Student: What chemical problem does this site pose?

Tutor: The target, a bifunctional inhibitor/plant lipid transfer protein/seed storage helical domain-containing protein from Digitaria exilis, presents an exposed strand and greasy side chains among charged ones. A binder must cover the grease while satisfying the polar groups. All structures and outcomes here are computed, with binding judged from modelled interfaces rather than measured.

Student: The target sequence is MLVLAVGVSVQVTGVKNIGCRNSEKQRILHDCARLLRHDDLPIIVGRDSLCCCAVRAVPHKNMTCIAGLLTDAEKKLHSADKIQRLEPLC

The 87-residue starting minibinder, our first baseline, is EEEEEEENPNAVTLTSKEARFYEKILEELENAPPSSKEEFRRLIKRLIKKAKKHMSKRSARRLERIFLKNPPSYYKYVKKRNKAKQQ

One variant changes binder threonine 13 to serine, leucine 26 to phenylalanine, tyrosine 74 to glutamate and arginine 81 to lysine. Thr13 touches target Arg47 and Leu89, Leu26 grazes target Arg34, and Tyr74 covers target Leu41 and Pro42. What happens?

Tutor: It is far inferior by the score, with no reliable pose. Placing a charge against that greasy pair is one plausible cause.

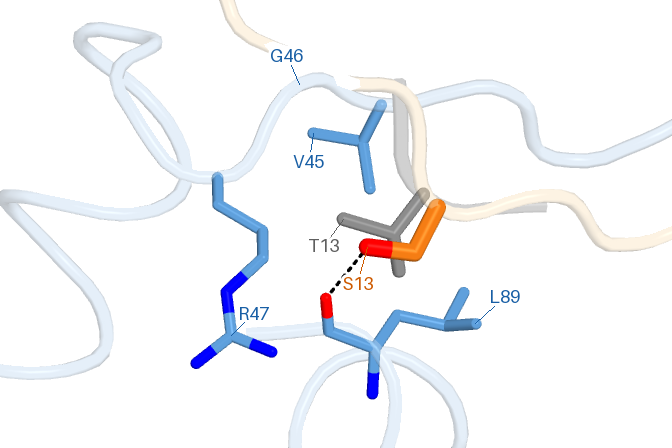
Threonine 13 to serine near target Arg47 and Leu89, with old side chains gray, new ones orange and target residues blue. The close-ups each come from a single predicted structure, whose polar contacts are dashed; a bond that most other predictions lack is treated as absent in the text.

Student: What about asparagine 8 to tyrosine, serine 73 to alanine and tyrosine 77 to arginine? On the target, Asn8 brushes Arg85, Ser73 hydrogen-bonds to Asp40's backbone, and Tyr77 meets Arg37 and Leu41.

Tutor: This is predicted to weaken binding. Binder Arg77 keeps only target Leu41, and Ala73 has no hydroxyl for the hydrogen bond, which may matter.

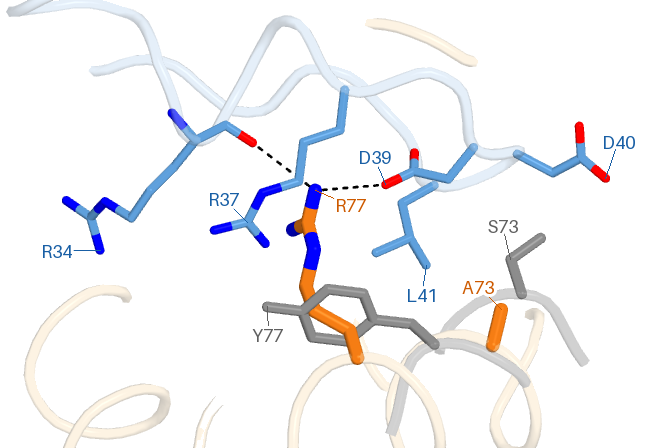
Tyrosine 77 to arginine and serine 73 to alanine near target Arg37, Asp40 and Leu41.

Student: And leucine 26 to phenylalanine, tyrosine 77 to histidine, and asparagine 82, which has no steady contact, to glutamine?

Tutor: That is predicted to boost binding and becomes the baseline. Binder His77 retains target Leu41, while Phe26 reaches target Arg34 and Leu41. The larger ring may fill a gap, though no edit is isolated.

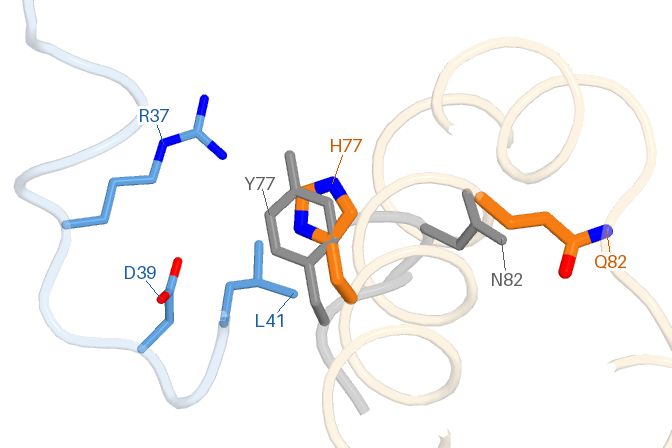
Tyrosine 77 to histidine and asparagine 82 to glutamine, with target Arg37, Asp39 and Leu41.

Student: Consider threonine 13 to alanine, proline 71 to leucine and glutamine 86 to asparagine. Only Thr13 makes contact, including a hydrogen bond to target Leu89's backbone.

Tutor: The variant is superior by the score, so all three carry forward. Binder Ala13 loses that bond but still nestles against target Arg47 and Leu89. The contacts don't explain the gain.

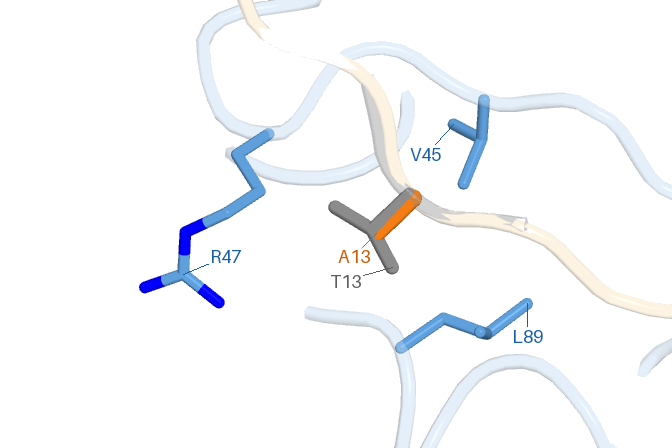
Threonine 13 to alanine beside target Arg47 and Leu89.

Student: How about alanine 13 to proline, tyrosine 22 to glutamate and tyrosine 74 to aspartate? Tyr22 rests on target Ile44.

Tutor: It is predicted to bind far more weakly, and no dependable pose emerges. Proline may distort the binder's strand, while both acids replace rings that covered hydrophobic surface.

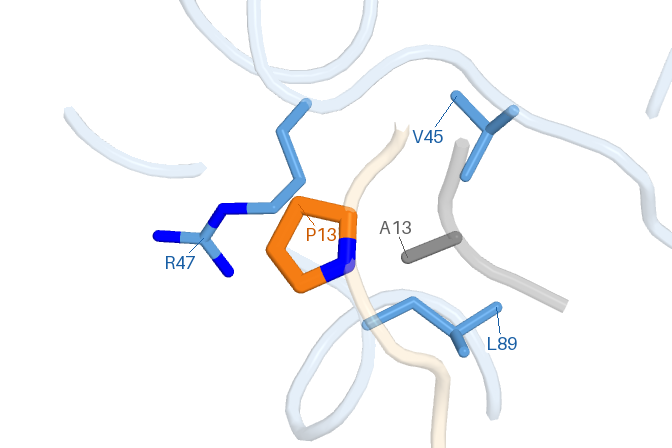
Alanine 13 to proline, laid onto the earlier pose, near target Val45, Arg47 and Leu89.

Student: Suppose we change alanine 11 to serine, alanine 13 to tyrosine and serine 16 to histidine. Both alanines touch target Leu89, and Ser16 hydrogen-bonds to target Asp48.

Tutor: Predicted binding diminishes sharply. The Asp48 bond disappears, as do backbone bonds to target Ile43 and Arg47. Binder Tyr13 loses target Leu89, and its bulk may pry the paired strands apart.

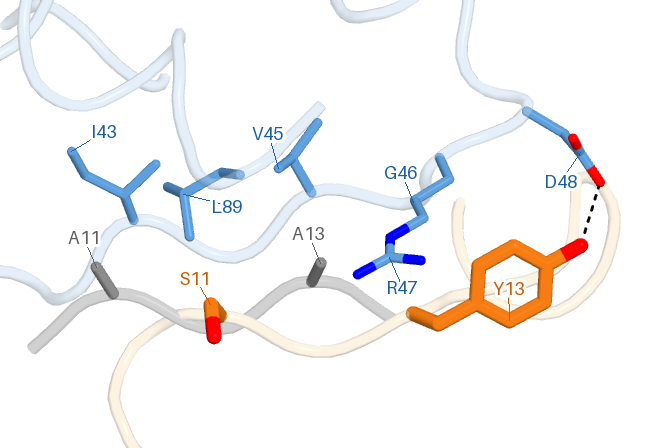
Alanine 13 to tyrosine and alanine 11 to serine near target Ile43, Arg47 and Leu89.

Student: What of asparagine 8 to aspartate, alanine 11 to glutamine and lysine 79 to methionine? Only Ala11 currently has a steady partner, target Leu89.

Tutor: These are predicted to strengthen binding and join the baseline. Binder Gln11 keeps that contact, and both it and Asn10 now hydrogen-bond to target Arg85. Amide oxygens suit arginine's donors, a likely contribution.

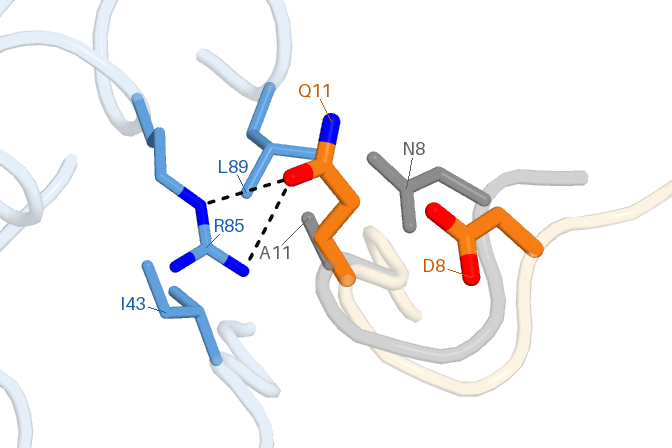
Alanine 11 to glutamine and asparagine 8 to aspartate, with target Arg85 and Leu89.

Student: Take tyrosine 22 to arginine, glutamate 30 to proline and asparagine 70 to aspartate. Tyr22 meets target Ile44, Asn70 meets target Pro42, and Glu30 has no partner.

Tutor: By the score it is greatly inferior, without a trustworthy pose. Charges now face nonpolar groups, and proline could disrupt the binder's first helix.

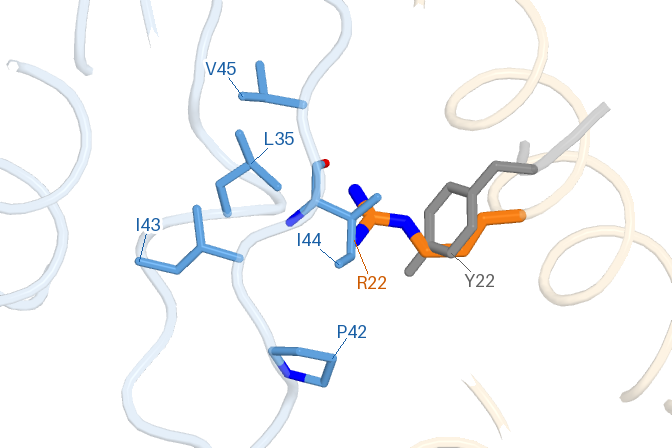
Tyrosine 22 to arginine, laid onto the earlier pose, near target Pro42 and Ile44.

Student: And glutamate 23 to glutamine, glutamate 30 to lysine and tyrosine 74 to isoleucine? Glu23 forms a salt bridge with target Arg34.

Tutor: This is predicted to diminish binding greatly. The bridge goes, binder Ile74 only skims target Leu41, and bonds to target Ile43 and Arg85 are lost. Greasiness alone may not suffice at 74.

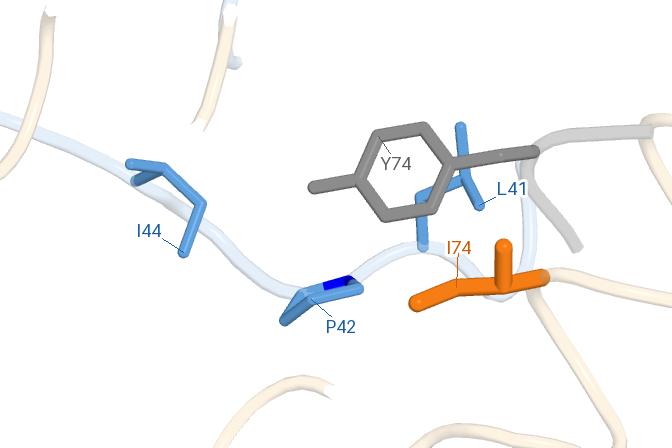
Tyrosine 74 to isoleucine near target Leu41, Pro42 and Ile44.

Student: What if glutamate 23 to glutamine comes with serine 73 to methionine and tyrosine 74 to phenylalanine? Ser73 is the partner of target Asp40's backbone.

Tutor: Much weaker binding is predicted. Binder Phe74 preserves the packing, but Gln23 offers target Arg34 only a neutral hydrogen bond. Met73 loses the backbone bond, and Asn10 releases target Arg85. Those polar losses may be responsible.

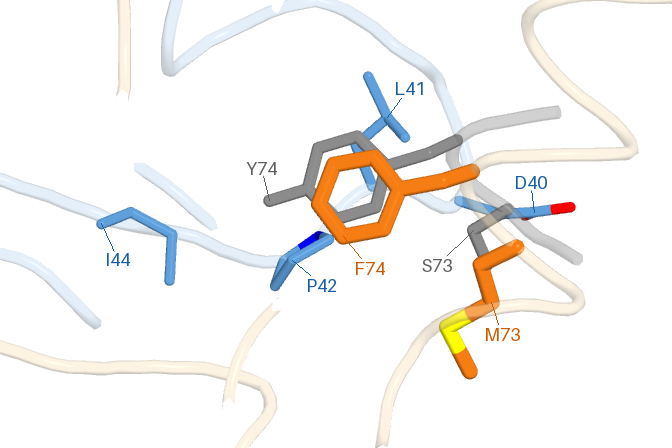
Tyrosine 74 to phenylalanine and serine 73 to methionine near target Asp40, Leu41 and Pro42.

Student: Consider alanine 13 to methionine, tyrosine 22 to phenylalanine and phenylalanine 26 to isoleucine. Phe26 lies against target Leu41.

Tutor: The score rates it far inferior. Binder Met13 and Phe22 keep their partners, but Ile26 and Ser73 lose target Leu41, and Asn10 loses target Arg85. Uncovering that leucine may be costly.

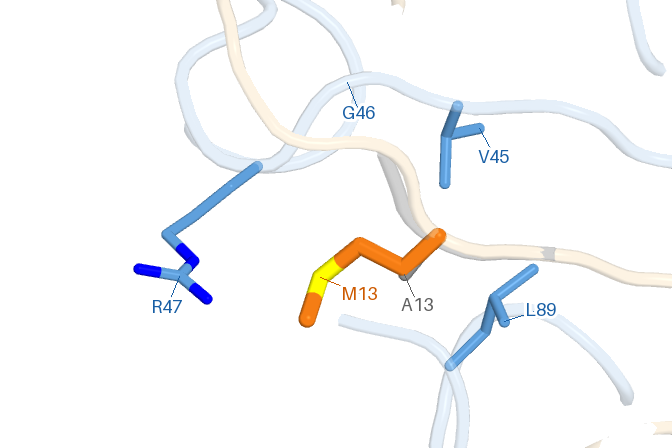
Alanine 13 to methionine beside target Arg47 and Leu89.

Student: How do asparagine 10 to isoleucine, glutamate 23 to tryptophan, asparagine 70 to isoleucine and serine 73 to histidine fare? On the target, both asparagines touch Pro42, and Asn10 also bonds to Ile43 and Arg85.

Tutor: They are predicted to weaken binding severely, leaving no credible pose. Several polar partnerships are disturbed together, so blame can't be assigned.

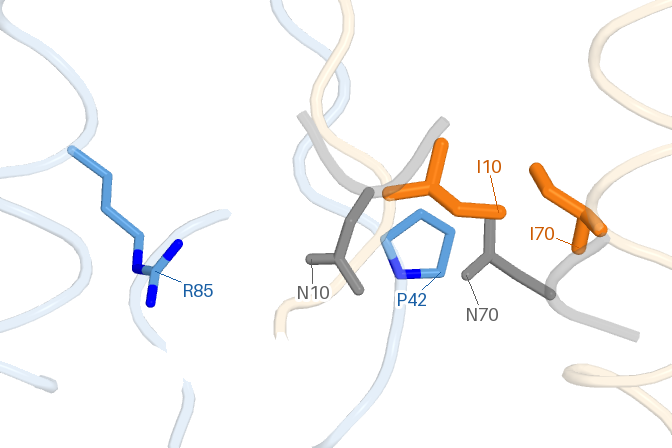
Asparagine 10 to isoleucine and asparagine 70 to isoleucine near target Pro42 and Arg85.

Student: And asparagine 10 to tyrosine, glutamate 30 to aspartate and tyrosine 74 to phenylalanine, at positions we've already met?

Tutor: That is predicted to bind much more weakly. Binder Tyr10 keeps its backbone bond to target Ile43 but loses target Pro42 and Arg85, perhaps through poor fit. Phe74 packs as before, though its missing hydroxyl could also matter.

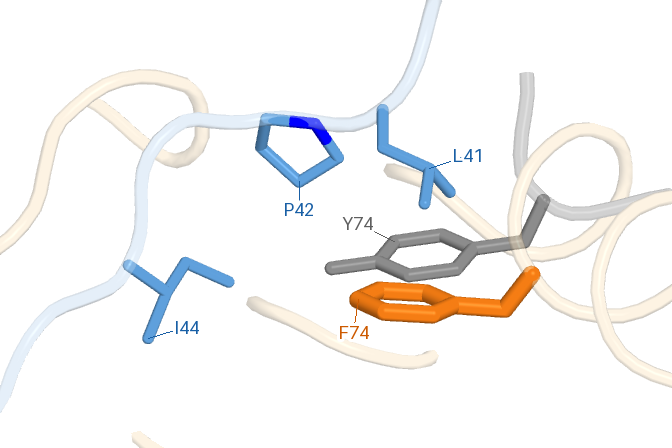
Tyrosine 74 to phenylalanine against target Leu41 and Pro42.

Student: What about asparagine 10 to tryptophan, leucine 14 to serine and tyrosine 74 to tryptophan? Leu14 touches target Ile44, and its backbone bonds to target Val45 and Arg47.

Tutor: Predicted binding falls steeply, and the pose is uncertain. The tryptophans may crowd the interface, while serine would cover less of the isoleucine.

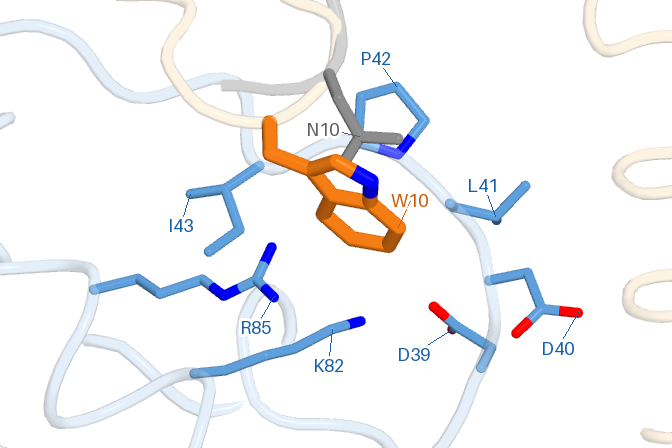
Asparagine 10 to tryptophan near target Pro42, Ile43 and Arg85.

Student: Take alanine 13 to aspartate, leucine 14 to methionine, isoleucine 66 to arginine and asparagine 70 to glutamine. Like Leu14, Ile66 leans on target Ile44.

Tutor: It is far inferior by the score, with no convincing pose. Charges beside target Ile44 and Leu89 probably cost too much to shield from water.

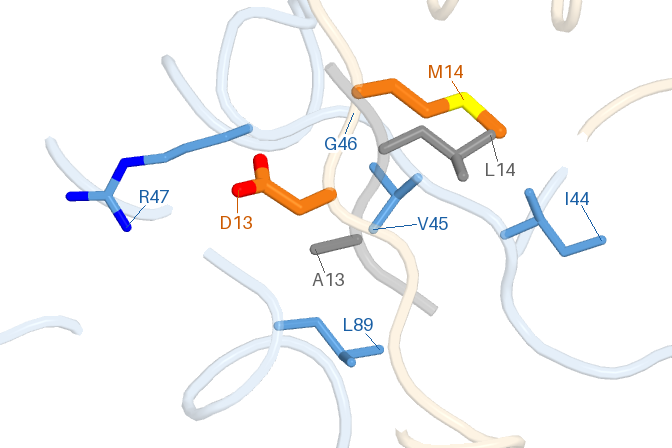
Leucine 14 to methionine and alanine 13 to aspartate near target Ile44, Arg47 and Leu89.

Student: And proline 9 to leucine, glutamate 38 to lysine and histidine 77 to tyrosine? Pro9 grazes target Pro42 and Ile44, Glu38 has no partner, and His77 touches target Leu41.

Tutor: Predicted binding is essentially unchanged, so the baseline stays. Binder Tyr77 regains target Arg37 while Asn10 loses target Arg85, and these may offset each other.

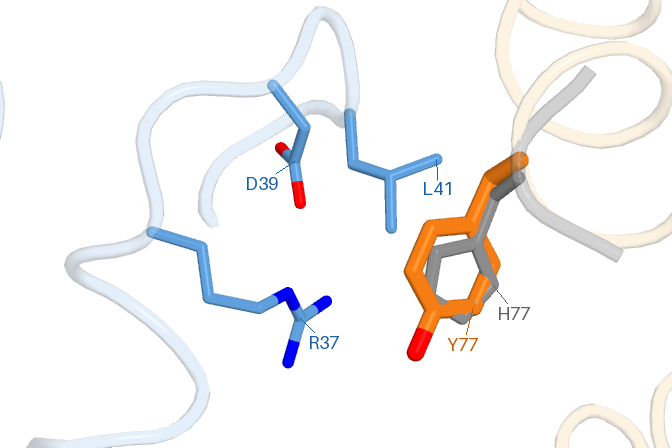
Histidine 77 to tyrosine near target Arg37 and Leu41.

Student: What of glutamate 23 to methionine, tyrosine 74 to arginine and lysine 76 to serine? Lys76 forms a salt bridge with target Asp40.

Tutor: These are predicted to diminish binding drastically, and no pose is reliable. Removing both salt-bridging side chains and putting charge against target Leu41 could each contribute.

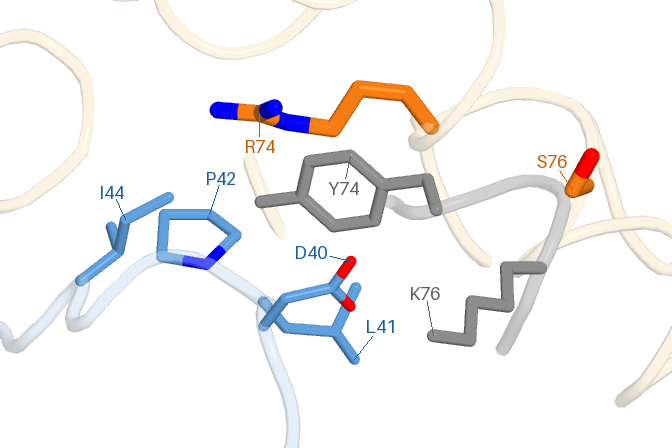
Tyrosine 74 to arginine and lysine 76 to serine near target Asp40, Leu41 and Pro42.

Student: How about glutamate 4 to phenylalanine, glutamate 6 to glycine, arginine 20 to phenylalanine and methionine 55 to isoleucine? None touches the target steadily.

Tutor: The variant is predicted to bind more tightly and becomes the baseline. The new residues make no steady contact either, so the interface offers no explanation.

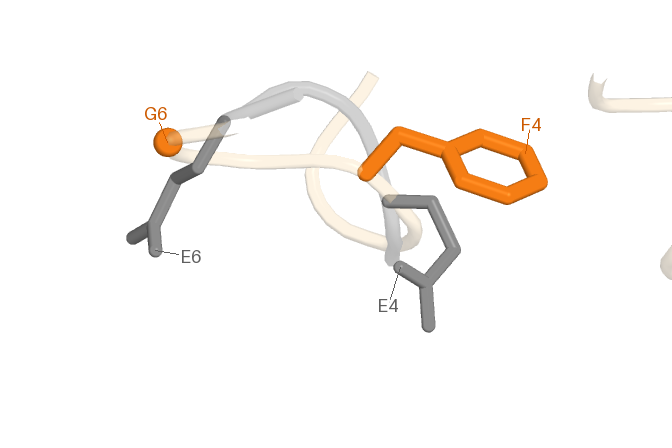
Glutamate 4 to phenylalanine and glutamate 6 to glycine, with no target residue close enough to draw.

Student: Which design is best overall?

Tutor: That one, far superior to the start by the score and with a confidently modelled interface. Its sequence is EEEFEGEDPNQVALTSKEAFFYEKIFEELENAPPSSKEEFRRLIKRLIKKAKKHISKRSARRLERIFLKNLPSYYKHVMKRQKAKNQ

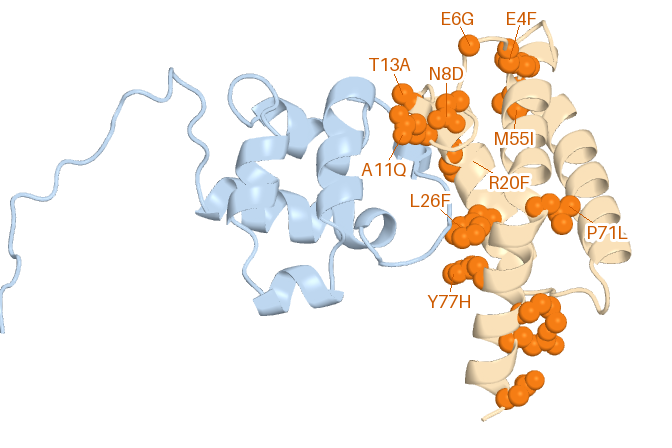
The final complex, with the target pale blue, the binder pale orange and side chains differing from the start as orange spheres.

Student: So what does this target want?

Tutor: The predictions favor backbone pairing of binder Asn10, Val12 and Leu14 with target Ile43, Val45 and Arg47. They favor a small residue at binder 13 and amides at 10 and 11 for target Arg85. Binder Val12, Leu14, Tyr22 and Ile66 give target Ile44 nonpolar cover, while Tyr74 covers target Leu41 and Pro42, with histidine or tyrosine alongside at 77. Phenylalanine is favored at binder 26, although its contact is not steady in the final model.

Around the rim, binder Glu23 and Lys76 complement the charges of target Arg34 and Asp40, and Ser16 and Ser73 hydrogen-bond to target Asp48 and Asp40. Because edits came in groups, each preference is an inference, but the predictions argue against charges on the greasy patch, bulk at binder 10 or 13, proline in the strand and loss of those polar partners.